# Shaping a nanobody against ComK

The surface this nanobody covers on competence protein ComK, from Paenisporosarcina, consists mostly of strands and their adjoining loops, with hydrophobic and charged side chains close together.

Target sequence, possibly a single domain: MDKKISAASNYIVSFNTIALVPFWNENNLYTRVIENHIEFIVRMKPGAIIKKSLIFYGNSYKHATFFSRESIGPLHKVPLIISHDFGVPLIMMPTLSAESDGNIWVSFSAIDSYSINSHNQCLVHFTNSQILPVNVSYTTMCRQFVLSHFLTNQFQKTRDQMNHPFSQSKLTYLPTQTNPIR

Starting nanobody: EVQLVESGGGLVQPGGSLRLSCAASGFTFSSYSTAWFRQAPGKEREGVSGITSGSGVTYYADSVKGRFTISSDNAKNTVYLQMNSLRPEDTAVYYCARSRYILTDYPEEEFYDYWGKGTLVTVSS

Folding the sequences together gives this model.
Amino acid sequence: MDKKISAASNYIVSFNTIALVPFWNENNLYTRVIENHIEFIVRMKPGAIIKKSLIFYGNSYKHATFFSRESIGPLHKVPLIISHDFGVPLIMMPTLSAESDGNIWVSFSAIDSYSINSHNQCLVHFTNSQILPVNVSYTTMCRQFVLSHFLTNQFQKTRDQMNHPFSQSKLTYLPTQTNPIR
Amino acid sequence: EVQLVESGGGLVQPGGSLRLSCAASGFTFSSYSTAWFRQAPGKEREGVSGITSGSGVTYYADSVKGRFTISSDNAKNTVYLQMNSLRPEDTAVYYCARSRYILTDYPEEEFYDYWGKGTLVTVSS
Repeated sequence: MDKKISAASNYIVSFNTIALVPFWNENNLYTRVIENHIEFIVRMKPGAIIKKSLIFYGNSYKHATFFSRESIGPLHKVPLIISHDFGVPLIMMPTLSAESDGNIWVSFSAIDSYSINSHNQCLVHFTNSQILPVNVSYTTMCRQFVLSHFLTNQFQKTRDQMNHPFSQSKLTYLPTQTNPIR
Repeated sequence: EVQLVESGGGLVQPGGSLRLSCAASGFTFSSYSTAWFRQAPGKEREGVSGITSGSGVTYYADSVKGRFTISSDNAKNTVYLQMNSLRPEDTAVYYCARSRYILTDYPEEEFYDYWGKGTLVTVSS
């Protein structure tokens, strides 16, 4: 019996998500979803998964894009905060423009490092030791990584400023949770 | 220790079929991509087919598309290569190899870190 590619009809990004890689099945653009040592096909475009995930977490693509651009500058290709429900922002980094069918989305928290191979391909090294060749320059990956780091810092600054009025009350609070991946 | 053991090679007539197996042990099979390579006498080793862990996405060299089928059985930690419509130019030692790379294209030798000892396939009258 021929092996069939297992495919799901829906997916919401989480801290288990490592990457969303475009996958063409005939004339349909789907997604190879990469999680920690697991990959599977979802019958949605990568951008559609991002938009649906934002809605699930109570946000929108428009609002997430606006926040990113206000925080890190009016850039065409910006990382997005998908969720912050656990006090730590879940950030997805695009490799190309969000409208591009070739766009790969990479989780900022999943990245250990990036390098160039002997064929001038940029390689993303994940914390689980998996490696993904990506279709952008090393300089582009460096830029996206720095922007994601800066976005994390701006989010933490805003959050800390919102908590400042309570530091002079008699309330006791736990320290703000830091980003778990640096 | 990581092991990849190929089997199923042999002598077959042109137009015939063989099924190669690659039994893997010593690592979490579903976490890696697996490929078949081959080397004919006096030639460089070349990629034949690859399969991604978990998703079952497959890649084939142009010379074998439509004739060869790669598949996996994750429960048995085994990758198969079904070779149909065999030709004399398919004669080679076939190697199974493992990579931690998430495959995005047809297999390139530099992306594979562990190799089996190979199994000989001979296609002749």

One stretch of the surface runs from the target's R32 to I41, and another from N117 to P133. Numbering is sequential along each chain, with no antibody scheme. Mutated residues always belong to the binder, and the residues they touch belong to ComK. Each design is built from the best so far, the incumbent, and compared with it. Every structure and effect here comes from computer prediction, with nothing measured.

## 1. Positions 102, 103 and 111

What happens with three CDR3 mutations: I to P at position 102, L to I at position 103 and F to G at position 111? I102 nestles against I34, F126, Q130 and L132 and shares a backbone hydrogen bond with I131. L103's backbone bonds to R32, while F111 grazes N117 and Q121.

Result: The design is predicted to diminish binding sharply, with no reliable pose, and is dropped. Proline lacks an amide hydrogen, so it may disrupt the pairing with I131.

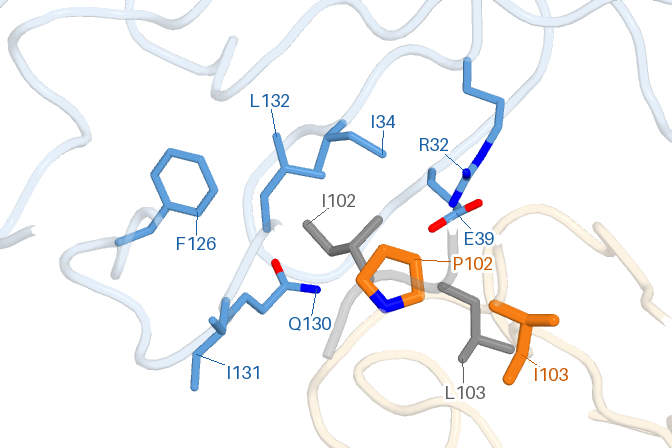
I to P at position 102 and L to I at position 103, overlaid on the incumbent's pose near R32, I34 and I131, with old side chains gray, new ones orange and target residues blue. These views use one predicted model apiece and draw its polar contacts as dashes; a bond that most other predictions lack is treated as absent in the text.

## 2. Positions 52 and 100

How does T to G at position 52 fare with R to K at position 100? In CDR2, T52 hydrogen-bonds to E39. In CDR3, R100 rests on I131 and pairs with its backbone.

Result: This pair is predicted to diminish binding greatly and is discarded. No dependable complex emerges. Glycine removes a hydroxyl suited to E39, though lysine could share the blame.

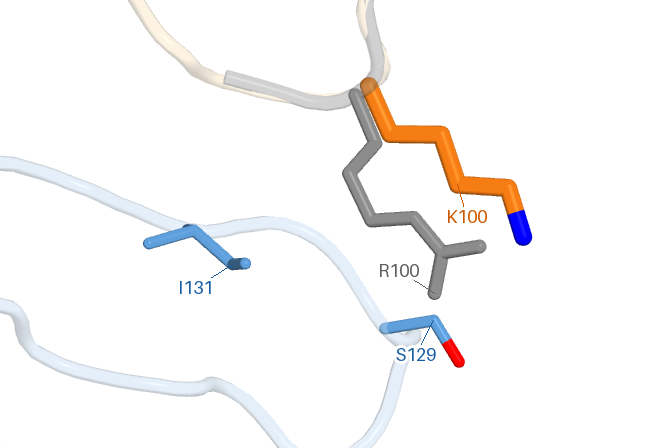
R to K at position 100, beside S129 and I131.

## 3. Positions 31, 56 and 57

What follows from S to E at position 31, G to N at position 56 and V to D at position 57? S31, in CDR1, lies against H37. G56 skims I5, and V57 contacts F23 and R32.

Result: The incumbent stays, as the trio is predicted to diminish binding severely. Its placement is uncertain, but two new acids near the target's E39 could be repelled.

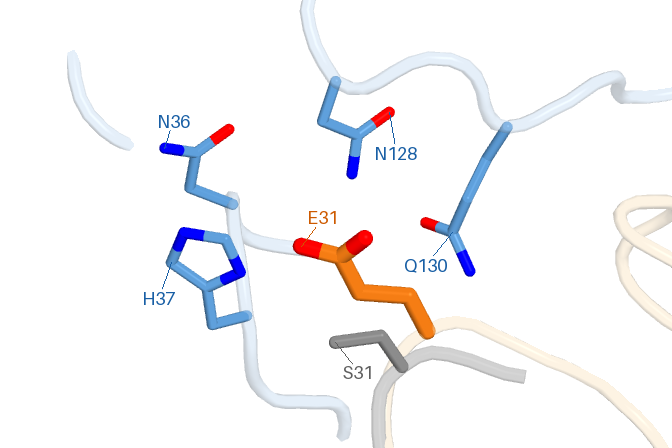
S to E at position 31, near H37 and Q130.

## 4. Positions 59, 101 and 103

What about Y to Q at position 59, Y to F at position 101 and L to I at position 103? Y59 brushes R32, Y101 lies across L123, I131 and P133, and L103's backbone bonds to R32.

Result: The combination is predicted to diminish binding steeply and is rejected. The model cannot place it confidently, and the old contacts offer no clear explanation.

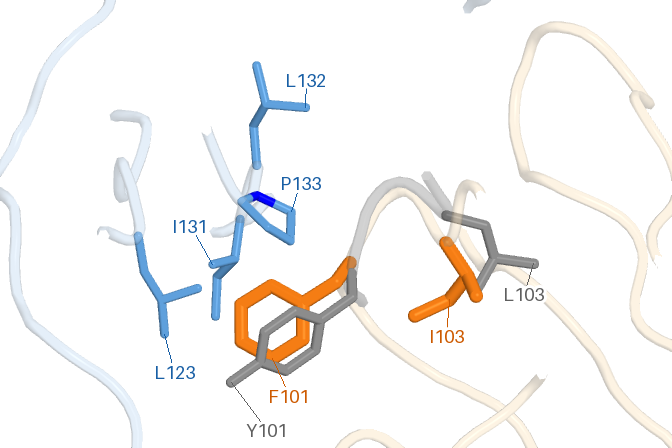
Y to F at position 101 and L to I at position 103, overlaid near L123, I131 and P133.

## 5. Positions 54, 55 and 100

What comes of G to N at position 54, S to N at position 55 and R to W at position 100? G54 grazes E39. S55 hydrogen-bonds to E39, including backbone to backbone, and touches F40 and I41. R100 pairs with I131.

Result: These mutations are predicted to diminish binding heavily, so none is kept. Without a trustworthy pose, disruption of S55's bonds is only a guess.

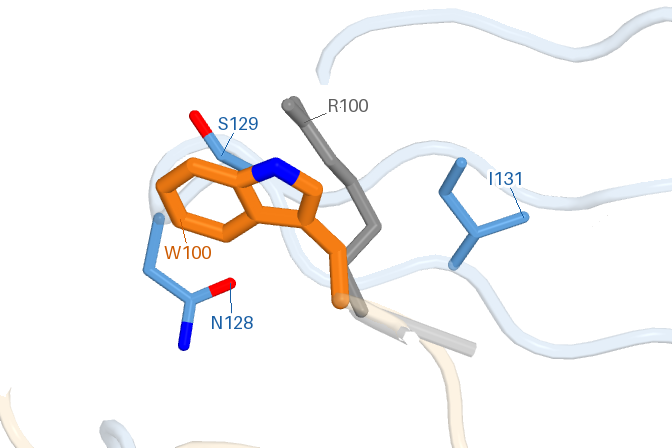
R to W at position 100, overlaid near S129 and I131.

## 6. Positions 56 and 100

How do G to S at position 56 and R to H at position 100 compare? G56 scarcely reaches I5, while R100 leans on I131 and bonds to its backbone.

Result: Binding is predicted to stay about level, and the incumbent remains. H100 preserves both interactions with I131, suggesting that arginine is not essential. S56 brushes E39, F40 and I41, while S55 loses some of its hold on E39.

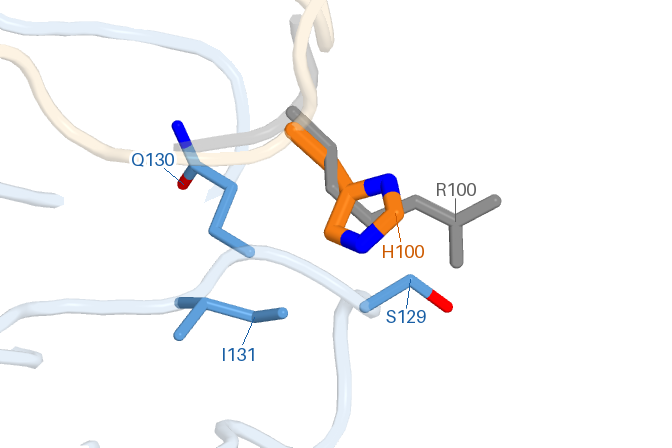
R to H at position 100, beside S129, Q130 and I131.

## 7. Positions 31, 54 and 56

What is the effect of S to I at position 31, G to S at position 54 and G to I at position 56? S31 rests on H37, and the glycines only skim E39 and I5, respectively.

Result: The design is predicted to boost binding and becomes the incumbent. I31 contacts Q130 and bonds to it through the binder's backbone. S54 hydrogen-bonds to E39 as S55 loosens there, and I56 settles against F40 and I41. Covering that hydrophobic pair plausibly helps, but no mutation can claim the gain alone.

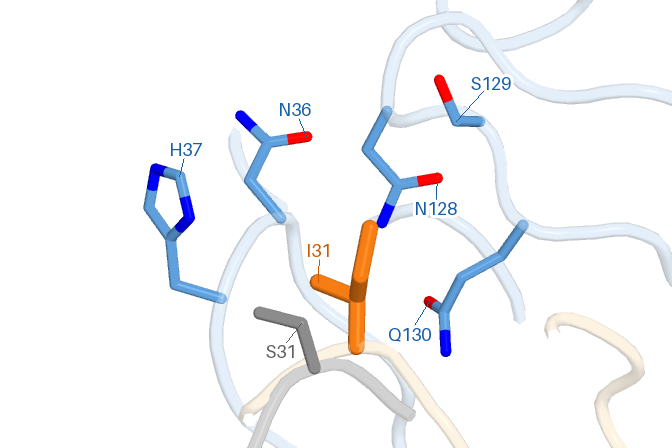
S to I at position 31, near H37 and Q130.

## 8. Positions 31, 54 and 103

What if I to S at position 31 joins S to Y at position 54 and L to P at position 103? I31 engages Q130, S54 bonds to E39, and L103's backbone bonds to R32.

Result: This set is predicted to diminish binding and is left behind. S31 returns to H37, Y54 lies against H37 and I38, and P103 retains the R32 bond. Losing the Q130 and E39 interactions probably outweighs gains elsewhere, including a bond from the binder's E110 to S118.

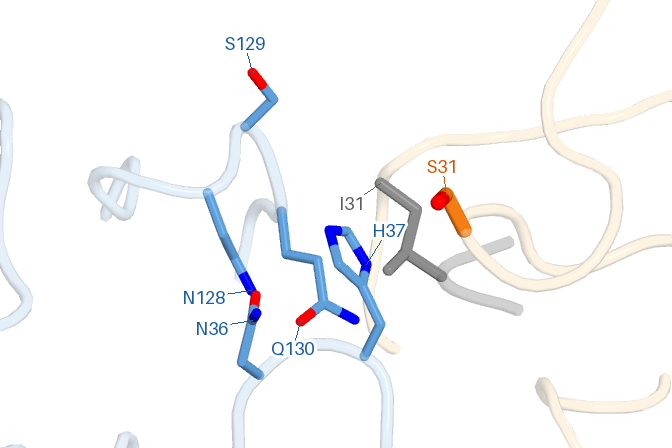
I to S at position 31, near H37 and Q130.

## 9. Positions 56, 104 and 111

Where do I to P at position 56, T to D at position 104 and F to D at position 111 lead? I56 covers F40 and I41. T104 grazes V21 and R32, and F111 brushes N117, Q121 and P133.

Result: Together they are predicted to diminish binding drastically and are abandoned. No credible pose forms; proline may distort CDR2, or the acids may sit poorly beside nonpolar groups.

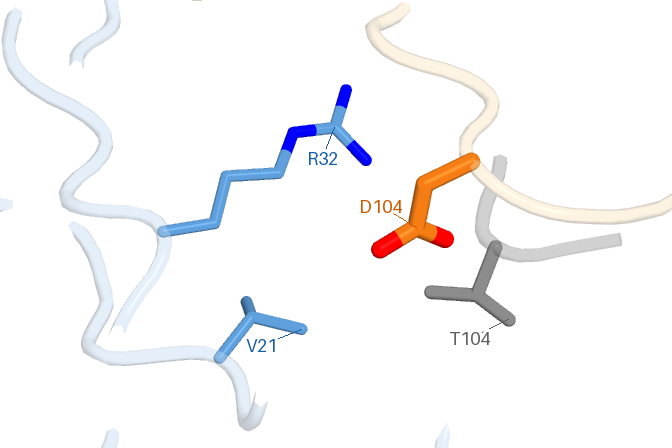
T to D at position 104, overlaid near V21 and R32.

## 10. Positions 30 and 59

What do S to N at position 30 and Y to F at position 59 do? S30 lightly touches H37, and Y59 now has no stable partner.

Result: Predicted binding hardly moves, so the incumbent holds. Neither new residue keeps a contact, which suggests both are peripheral. The binder's R100 gains contact with S129, while its I31 eases off Q130.

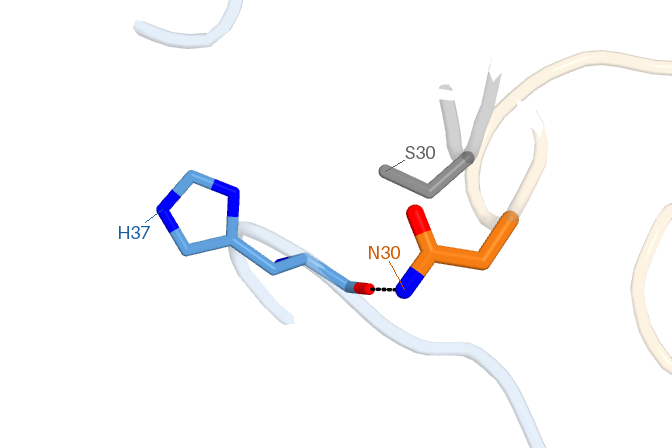
S to N at position 30, near H37.

## 11. Positions 57, 100 and 111

How does the interface respond to V to L at position 57, R to K at position 100 and F to S at position 111? V57 rests on R32, R100 pairs with I131, and F111 skims N117, Q121 and P133.

Result: Nothing carries forward, since the design is predicted to diminish binding sharply. Its pose is unresolved. F111 might support the shape of CDR3, but the contacts identify no culprit.

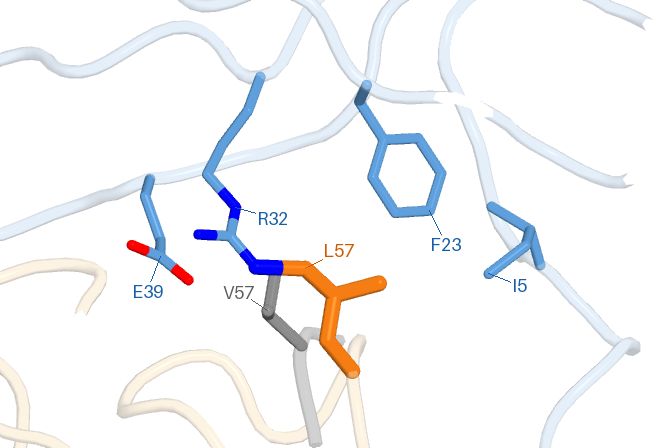
V to L at position 57, near F23 and R32.

## 12. Positions 31, 100 and 102

What results from I to L at position 31, R to K at position 100 and I to R at position 102? I31 engages Q130. R100 and I102 pair with I131, and I102 sits among I34, F126, Q130 and L132.

Result: These changes are predicted to diminish binding greatly and are set aside. No convincing complex appears, perhaps because burying arginine in a largely hydrophobic pocket is costly.

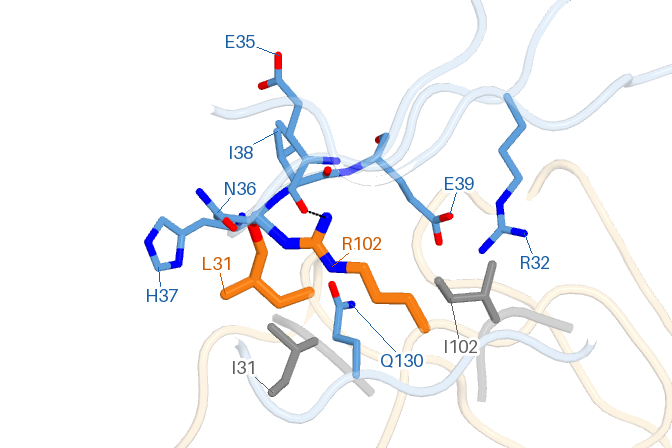
I to R at position 102 and I to L at position 31, near H37, E39 and Q130.

## 13. Positions 52 and 57

What about T to E at position 52 with V to W at position 57? T52 touches and hydrogen-bonds to E39, and V57 leans on R32.

Result: The pair is predicted to diminish binding severely, leaving the incumbent in place. With no firm pose to inspect, repulsion from E39 and crowding by tryptophan are both plausible.

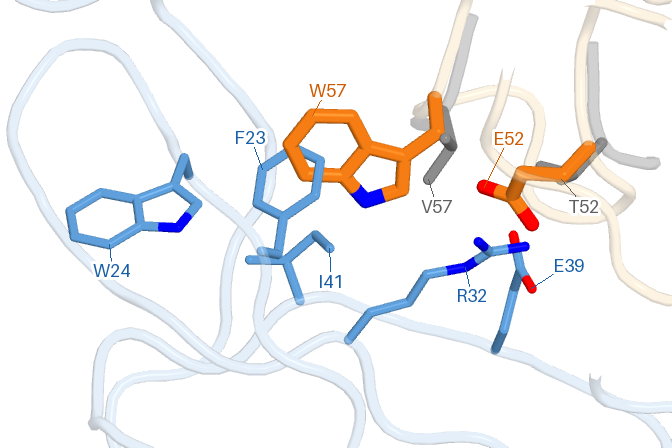
V to W at position 57 and T to E at position 52, overlaid near F23, R32 and E39.

## 14. Positions 52, 57 and 58

How do T to Y at position 52, V to R at position 57 and T to D at position 58 fare? T52 bonds to E39, V57 contacts R32, and T58 has no lasting partner.

Result: The trio is predicted to diminish binding steeply and is dropped. Its placement is unreliable. Tyrosine may be too bulky, and the new arginine may repel the target's R32.

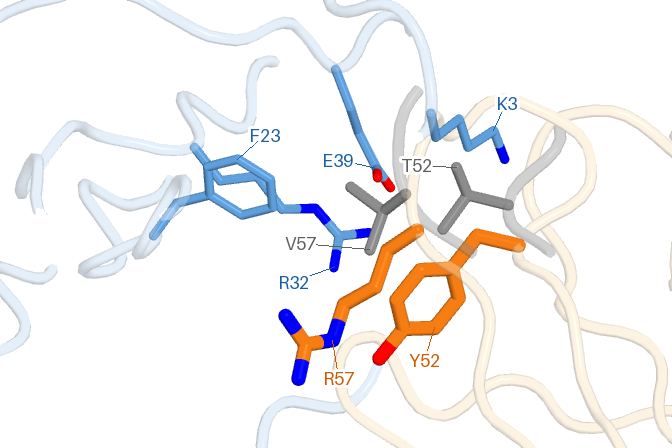
T to Y at position 52 and V to R at position 57, near R32 and E39.

## 15. Positions 31, 54 and 100

What follows from I to V at position 31, S to W at position 54 and R to T at position 100? The existing residues bond to Q130, E39 and I131, respectively.

Result: The design is predicted to diminish binding heavily and is rejected. No pose is convincing. Tryptophan, like tyrosine earlier, may be unable to reproduce serine's close fit to E39.

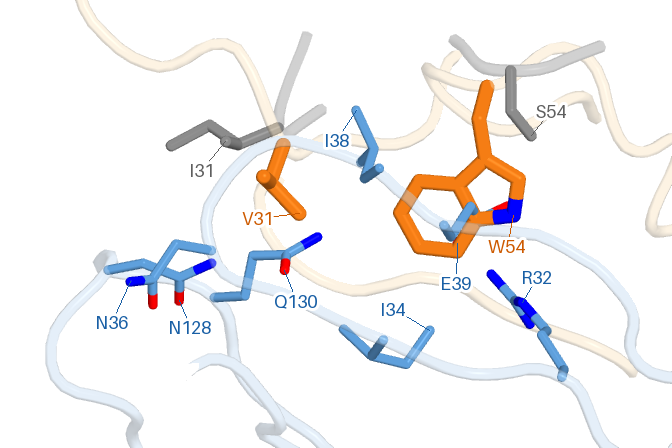
I to V at position 31 and S to W at position 54, overlaid near E39 and Q130.

## 16. Positions 52 and 58

What happens with T to S at position 52 and T to D at position 58? T52 rests on and bonds to E39, while T58 makes no steady contact.

Result: This pairing is predicted to boost binding, making it the incumbent. D58 forms a salt bridge with R32, S52 only brushes R32 and E39, and the binder's S30 gains a hydrogen bond to H37. Charge pairing is a likely contributor, though neither mutation is tested alone. D58 also appears in design 14, so its company evidently matters.

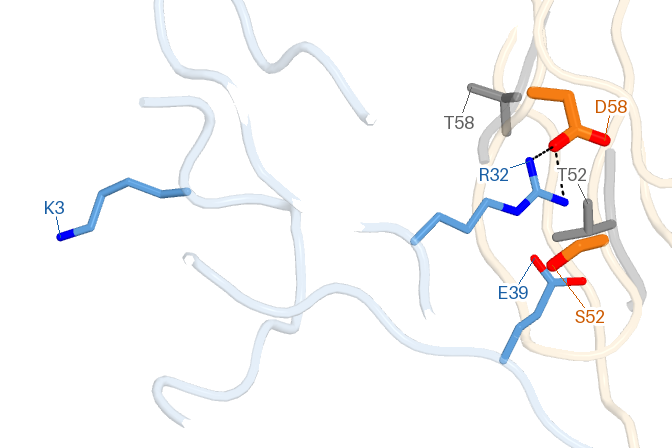
T to S at position 52 and T to D at position 58, near R32 and E39.

## 17. Positions 56 and 104

What comes of I to K at position 56 with T to S at position 104? I56 lies against E39, F40 and I41, while T104 skims V21 and R32.

Result: The incumbent stands, because the pair is predicted to diminish binding drastically. The model finds no secure placement; lysine's charge may suit F40 and I41 poorly, despite the neighbouring acid.

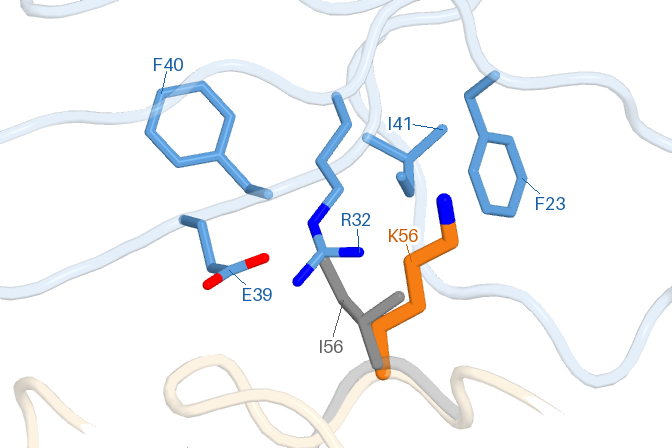
I to K at position 56, overlaid near E39, F40 and I41.

## 18. Positions 58 and 103

How do D to S at position 58 and L to W at position 103 compare? Both existing residues engage R32, D58 by a salt bridge and L103 through its backbone.

Result: The mutations are predicted to diminish binding and are not kept. S58 has no stable partner, W103 meets P133 instead of R32, and the binder's S30 loses its H37 bond. Although its V57 gains contact with R32, this probably cannot replace the lost polar interactions.

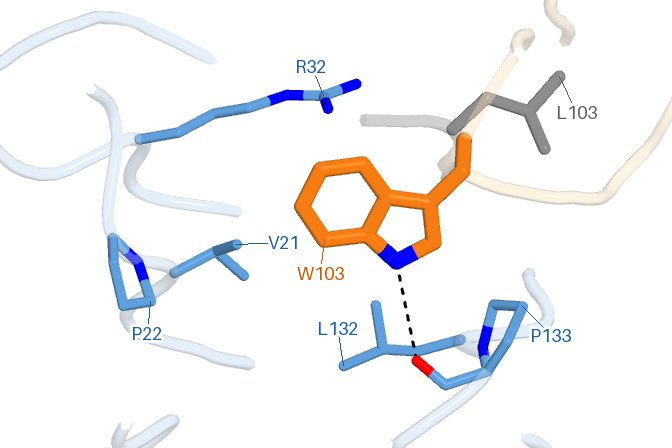
L to W at position 103, near R32, L132 and P133.

## What this target wants

Design 16 is the best overall, carrying I31, S54 and I56 from design 7 plus S52 and D58. It is predicted to boost binding greatly over the start, with moderate confidence in the interface.

Final sequence: EVQLVESGGGLVQPGGSLRLSCAASGFTFSIYSTAWFRQAPGKEREGVSGISSSSIVDYYADSVKGRFTISSDNAKNTVYLQMNSLRPEDTAVYYCARSRYILTDYPEEEFYDYWGKGTLVTVSS

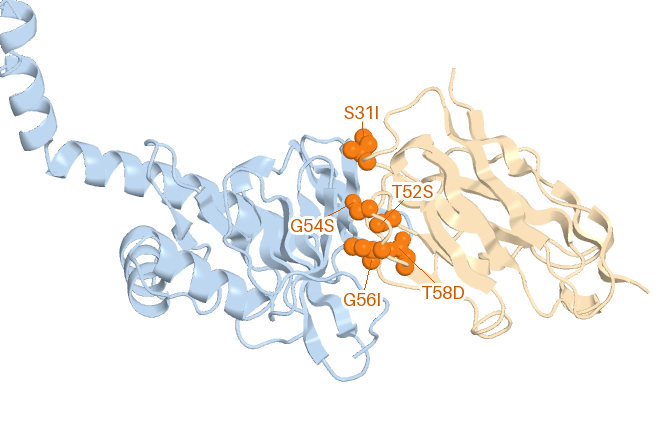
The final complex, with the target pale blue, the binder pale orange and side chains that differ from the start as orange spheres.

The predictions favor a CDR3 that pairs with the target's I131 backbone through positions 100 and 102. Arginine or histidine serves at 100, Y101 covers L123, I131 and P133, and hydrophobic I102 fills the pocket by I34, F126 and L132. L103's backbone bonds to R32, and E110 reaches H119.

In CDR2, they favor small hydroxyl residues at 52 and 54 near E39, isoleucine at 56 against F40 and I41, and aspartate at 58 opposite R32. In CDR1, S30 bonds to H37 and I31 meets Q130.

They disfavor proline or charge at 56 and 102, bulk at 52 and 54, lysine at 100, and replacing V57 or F111. Each warning comes from combined mutations, so none is established for a single residue.